Minibinder mutations against the molybdopterin synthase sulfur carrier subunit

The target is the molybdopterin synthase sulfur carrier subunit from the Terrabacteria group.

Target sequence: MPVLHIPPLMRDLTGGRPQVRVRGQTVGEAIEALDAAYPGTKARLCEGERLAPGLAVAVDGRRAAQGLHTPLGEESEVRFLPAVAGG

Starting binder sequence: DYQREALRAMADLPPEQAARYLRSLASPTREERDAAREEYERRTGRRVSRAQQMRLFFGLDELYEEFARANPGGSLLEFAADLVRRGRALQ

A model of the two together, with the target as the first chain:
């Protein structure tokens, strides 16, 4: 199952857990599963069907240009980070 | 980079206002985050887009990890006061 790394200031939403294992074949599906377990997490990470403004995602250490549509493997590590400055 | 930007952003706030802003930045409620951004803009005269607010969040997130490690049991207000002091020192 993919592992979602939870930002420290957001961990109140996940009961203090720094990491949450969820099902999902894409980043978007993983966030849906996260929100089902911890309501409010999707609203913080997404706006509509996109990542929130200024939010980027990295999968297995590489920034993922496909955002929510980025494929996930069985052991994928998902991290949230700021989008590139200067935009 | 984001840490320094976050410190500058907090420098113009009283500690109690900075603490309220910090709490609102973590809120799952978009209305609370938007209201906090608008209050910040009104108080400081600085314009902040939603994307800039997200970058601010991550800078603060990194600073919080450092603070919490060094100050077990430290409050959000104590963290906010530290941020404001450090941000003012950069100016």
């Amino acid at each position: 199952m993919p592992v979602l790394h939870i930002p420290p200031l957001m961990r109140d939403l996940t009961g203090g857990r720094p990491q949450v294992r969820v099902r999902g074949q894409t980043v978007g599906e993983a966030i849906e599963a996260l929100d089902a377990a911890y309501p409010g997490t999707k609203a913080r990470l997404c706006e509509g069907e996109r990542l929130a403004p200024g939010l980027a995602v990295a999968v297995d250490g590489r920034r993922a240009a496909q955002g929510l549509h980025t494929p996930l493997g069985e052991e994928s590590e998902v991290r949230f980070l700021p989008a590139v400055a200067g935009g | 980079d984001y840490q320094r930007e976050a410190l500058r952003a907090m420098a113009d706030l009283p500690p109690e206002q900075a603490a309220r802003y910090l709490r609102s930045l973590a809120s799952p409620t978009r209305e609370e985050r938007d209201a906090a951004r608008e209050e910040y803009e009104r108080r400081t005269g600085r314009r902040v887009s939603r994307a800039q607010q997200m970058r601010l969040f991550f800078g603060l997130d990194e600073l919080y990890e450092e603070f919490a490690r060094a100050n077990p049991g430290g409050s959000l207000l104590e963290f906010a006061a530290d941020l404001v002091r450090r941000g003012r020192a950069l100016q």

All structures and binding effects described here are model predictions, not experimental measurements.

The first variant carries the binder mutation F58->W, which is predicted to impair binding. In the starting design, F58 on helix 4 rests against target L55, F80, L81 and P82. Tryptophan may be too bulky for this hydrophobic patch, although the variant cannot be placed reliably enough to tell. The starting sequence remains the working design.

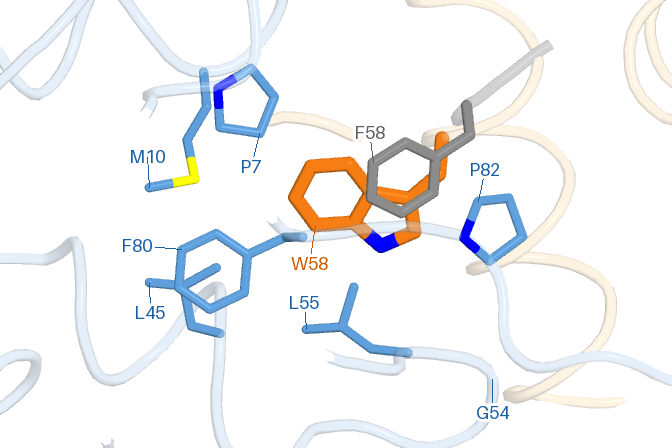
F58->W near target P7, L55, F80 and P82, with the old side chain in gray, the new one in orange and target residues in blue. In every panel, a dashed line is a polar contact in that particular model; the discussion ignores those that don't recur across predictions.

As a result of A26->Y, predicted affinity decreases. Binder A26, on helix 2, only grazes target L9 and R44. No dependable bound arrangement emerges with tyrosine, which suggests there is little room for an aromatic ring. Alanine stays.

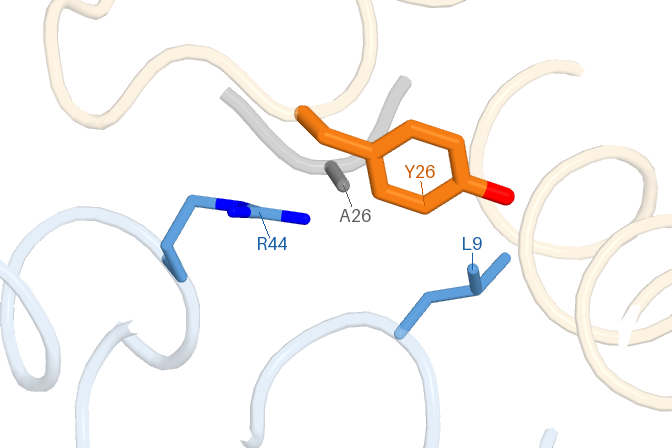
A26->Y beside target L9 and R44.

In comparison to the working design, the binder carrying L25->D and E65->A shows a large loss of predicted affinity. Binder L25, on helix 2, hydrogen bonds to target R44 through its backbone, while E65 on helix 4 lies against target P8. The variant's placement is uncertain and the two effects cannot be separated. Neither mutation is kept.

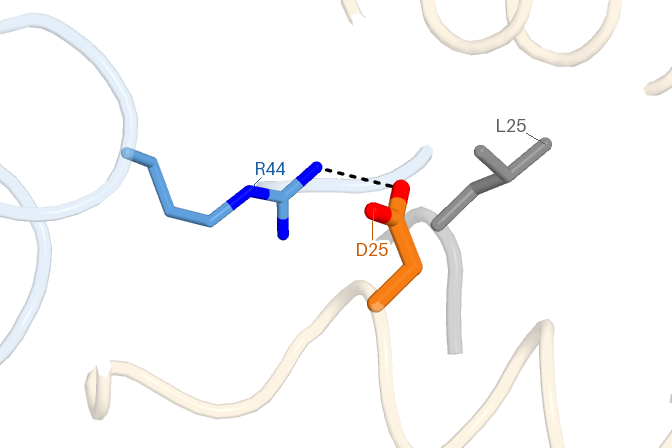
L25->D beside target R44.

Y2->W with R33->Y: modeled binding deteriorates sharply. Binder Y2, on helix 1, contacts target P82 and hydrogen bonds to the backbone of target A83. Binder R33, on helix 3, lies along target R44 and hydrogen bonds to the backbone of target A43. Either new ring could disturb these contacts, but the modeled complex is too uncertain to say which. Both mutations are dropped.

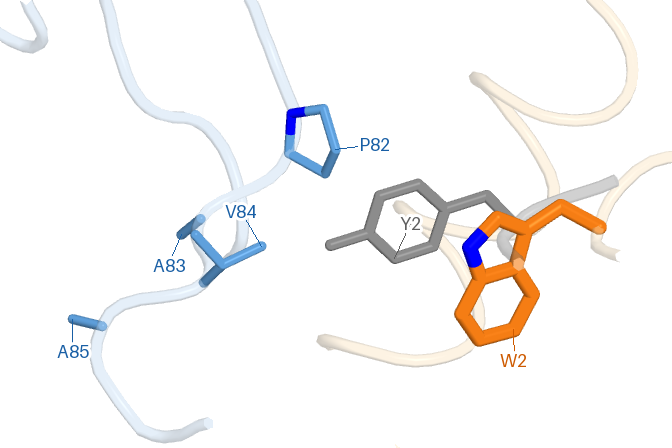
Y2->W near target P82, A83, V84 and A85.

What is modeled next is S27->V with D61->E, and the pair appears to impair binding severely. Binder S27, in a loop, just brushes target R44. Binder D61, on helix 4, sits against target P7, P8 and L9 and hydrogen bonds to the L9 backbone. The longer glutamate might fit that loop poorly, but the variant has no trustworthy placement and the valine could also be responsible. The working design is unchanged.

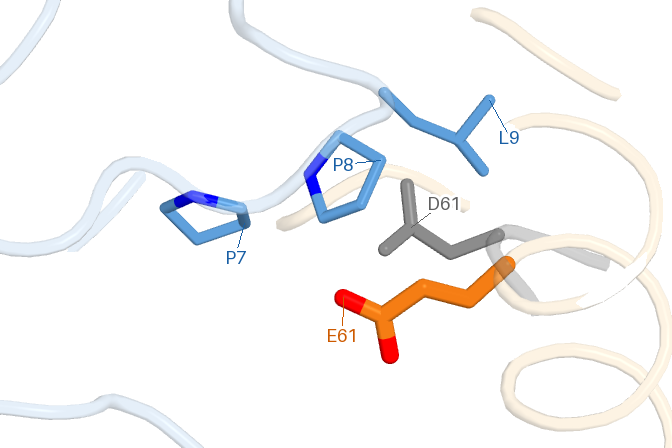
D61->E beside target P7, P8 and L9.

As a result of R30->K and R33->W, both on helix 3, computed affinity decreases. Binder R30 forms a salt bridge with target E47, and R33 meets target A43 and R44. Lysine keeps the charge but lacks arginine's branched tip, while tryptophan replaces a flexible chain with a rigid ring system. The new contacts are unresolved, and the pair is discarded.

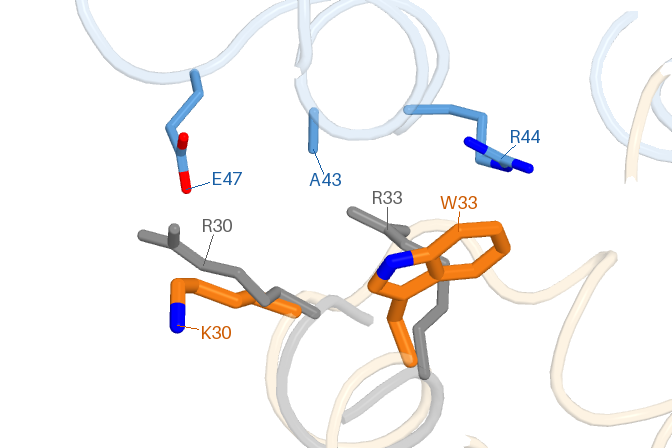
R30->K and R33->W, laid onto the earlier design's pose, with target A43, R44 and E47.

Compared with the working design, the binder carrying F57->M shows a probable loss of predicted affinity. The F57 ring on helix 4 presses against target P7 and L9. Methionine is also hydrophobic, but may miss the flat face that suits a proline neighbor. With no reliable structure for the variant this remains an inference, and phenylalanine stays.

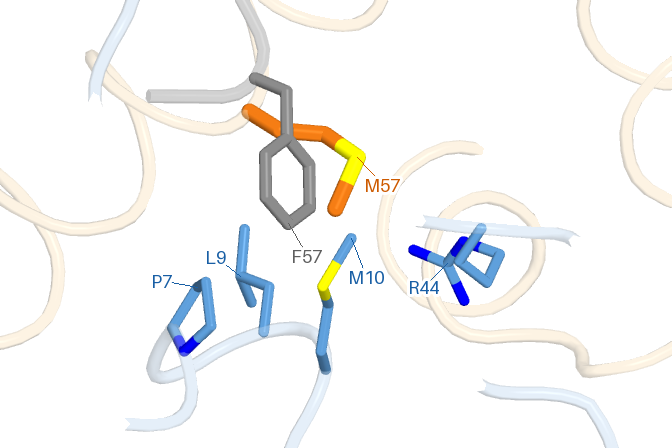
F57->M among target P7, L9, M10 and R44.

E65->S: predicted binding improves over the working design. Glutamate leans on target P8, whereas serine hardly reaches it, and binder Y64 now contacts that proline. A small, neutral side chain may let this part of helix 4 settle better against the nonpolar target loop. E65->S enters the working design.

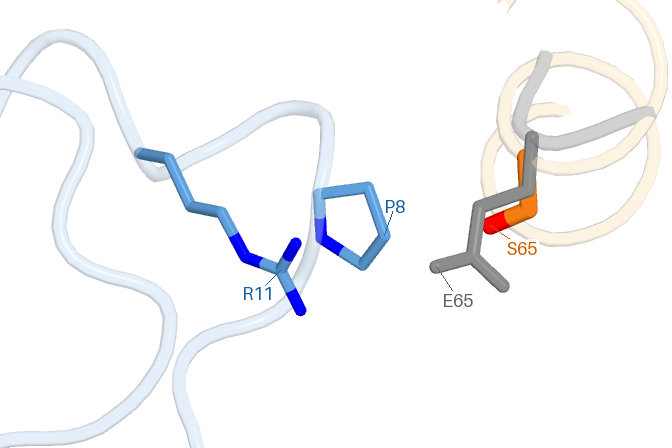
E65->S near target P8 and R11.

The next mutation modeled is R33->L, and it appears to impair binding. Leucine still touches target R44 and removes a close pairing of positive charges. However, the hydrogen bond to the target A43 backbone disappears, as does the contact between binder loop residue P28 and target G40. Arginine's reach may be worth more than the repulsion costs, and R33 is retained.

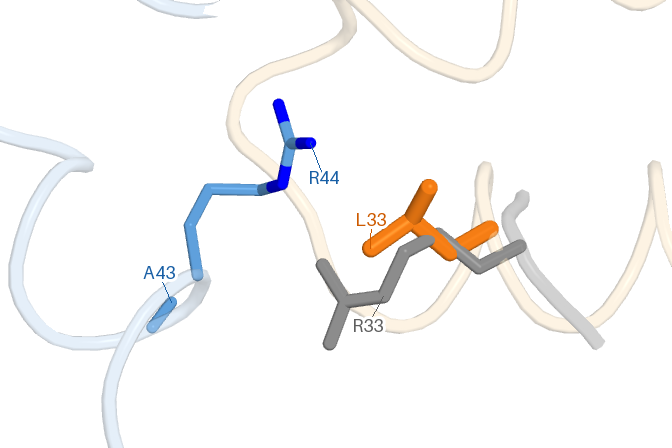
R33->L beside target A43 and R44.

As a result of A51->T and L60->A, both on helix 4, predicted affinity increases. Binder position 51 shifts its contact from target P53 to G54, while position 60 only skims target L9 before and after. Binder M54 gains a contact with target R44, and binder R33 loses its hydrogen bond to target A43, so that bond seems dispensable. The gain cannot be assigned to either mutation alone, and both are carried forward.

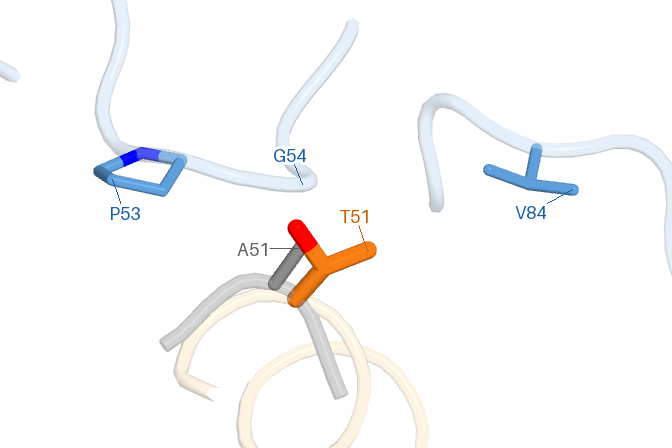
A51->T near target P53, G54 and V84.

In comparison to the working design, the binder carrying Y2->F and M54->P shows a large loss of modeled affinity. At this stage binder Y2 contacts target P82 and G86 and hydrogen bonds to the backbones of V84 and G86, while binder M54 lies across target R44, G54 and L55. Phenylalanine lacks the hydroxyl, and proline is liable to distort helix 4. Either could explain why no convincing complex emerges, and neither is kept.

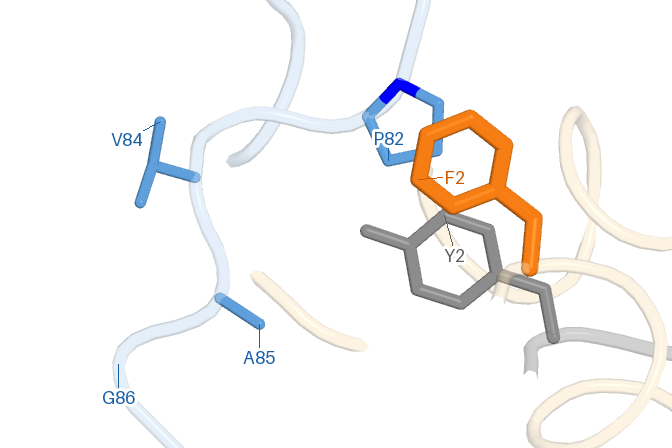
Y2->F near target P82, V84, A85 and G86.

R33->G: predicted binding deteriorates greatly versus the working design. Arginine runs alongside target R44, but glycine makes no lasting contact with the target and may also loosen helix 3. As with leucine, relieving the charge repulsion does not seem to repay what is lost, so R33 stays.

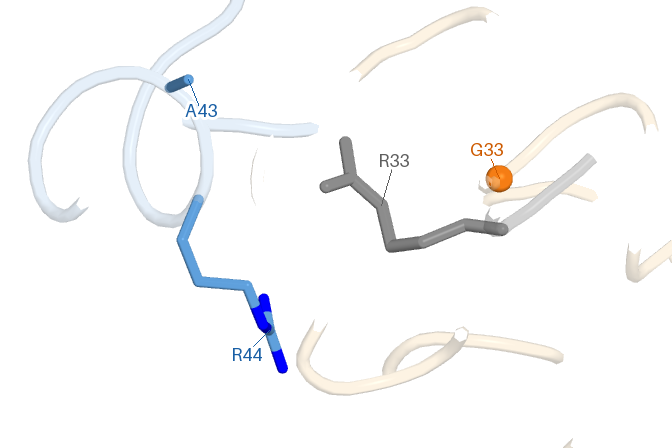
R33->G beside target A43 and R44.

What is modeled in this case is A60->V, and it appears to leave binding about the same. Valine makes fuller contact with target L9 than alanine does. Binder A26 also engages L9, and binder F57 reaches target M10. The contacts do not explain why this brings no clear benefit, and the working design keeps alanine.

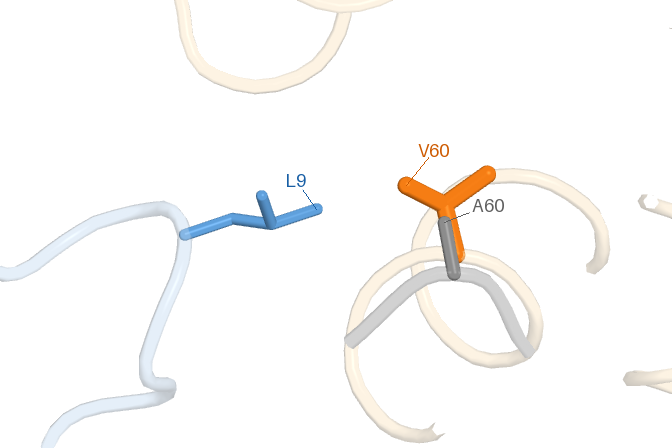
A60->V beside target L9.

As a result of D61->S, predicted affinity increases greatly. Serine gives up aspartate's contact with target P7 but keeps P8, L9 and the hydrogen bond to the L9 backbone. Binder A26 and F57 now meet target M10 and binder F58 reaches target P7, although binder Y64 loses target P8. A plausible reading is that serine supplies the hydrogen bond without burying a charge, and its small size lets the hydrophobic neighbors close in. D61->S joins the working design.

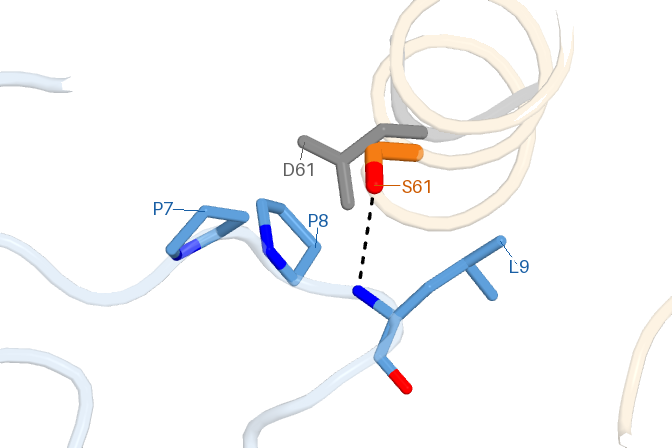
D61->S beside target P7, P8 and L9.

Compared with this working design, the binder carrying F58->Y shows a loss of predicted affinity. Phenylalanine contacts target P7, L55, F80, L81 and P82, of which tyrosine keeps only L81 and P82. Binder Y64 regains target P8, but binder M54 and A60 ease away from target R44 and L9, respectively. The hydroxyl probably suits this nonpolar site poorly, and the mutation is dropped.

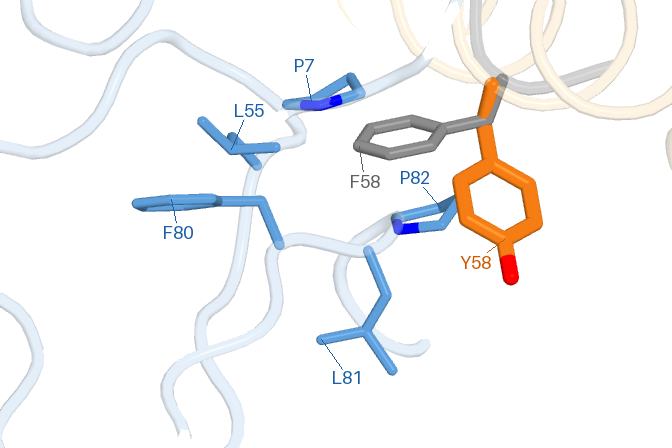
F58->Y among target P7, L55, F80, L81 and P82.

F58->W, now in the updated working design: modeled binding deteriorates sharply. Tryptophan holds on to target F80, L81 and P82 but loses P7 and L55. New contacts from binder M54 to target P53 and from binder F57 to target R44 do not compensate. Together with the other variants at this position, this suggests a site sized for phenylalanine, which stays.

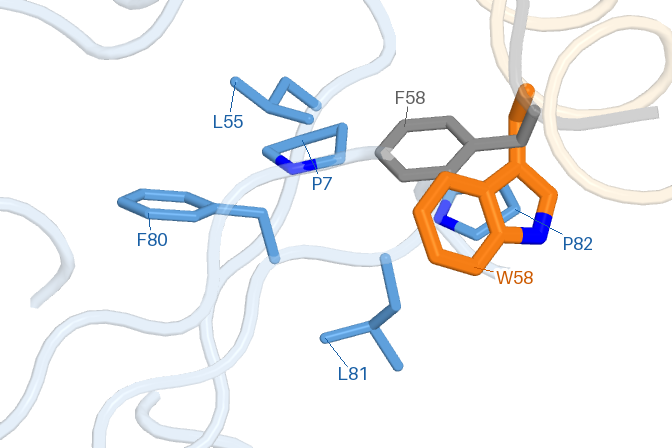
F58->W among target P7, L55, F80, L81 and P82.

Modeled here is F57->K, and it appears to impair binding severely. Binder F57 covers target P7, L9 and M10, and with lysine the binder has no well-defined position on the target. The likely cause is a positive charge replacing a ring among hydrophobic residues. The mutation is not kept.

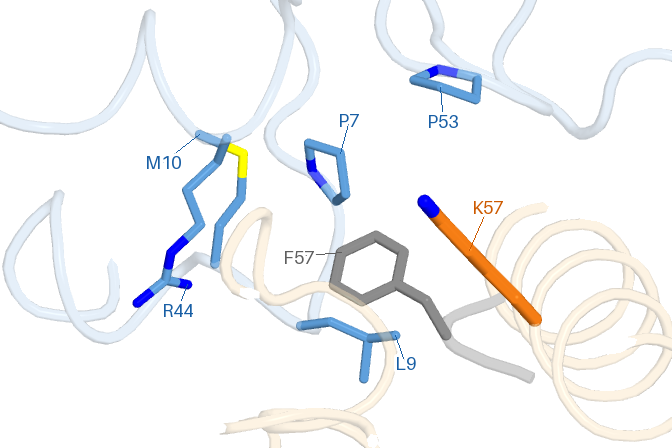
F57->K near target P7, L9, M10, R44 and P53.

The best design overall carries A51->T, L60->A, D61->S and E65->S. It is predicted to bind far better than the starting design, and its interface is modeled with confidence.

Final binder sequence: DYQREALRAMADLPPEQAARYLRSLASPTREERDAAREEYERRTGRRVSRTQQMRLFFGASELYSEFARANPGGSLLEFAADLVRRGRALQ

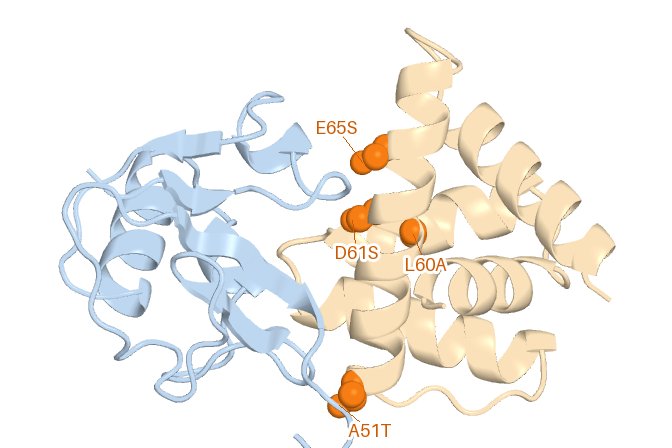
The whole final complex, with the target in pale blue, the binder in pale orange and the side chains that differ from the start as orange spheres.

The predictions favor a binder whose helix 4 presents a hydrophobic center, with F57 against target P7, L9 and M10, F58 against target P7, L55 and F80 to P82, and M54 across target R44, G54 and L55. Beside target P8 and L9 they favor small, neutral side chains over acidic ones: serine at binder position 65 and especially at 61, where it preserves the hydrogen bond to the target backbone. Binder T51 and A60 are favored as a pair, and valine does about as well at 60.

Around that center, the favored design keeps a small alanine at 26 and a long arginine at 33, despite the nearby charge of target R44. It also retains Y2 against target P82 and salt bridges from R30 and R50 to target E47, though none of these is tested alone. The predictions argue against larger or more polar rings at binder position 58, lysine and probably methionine at 57, a bulky ring at 26, and shortening the side chain at 33.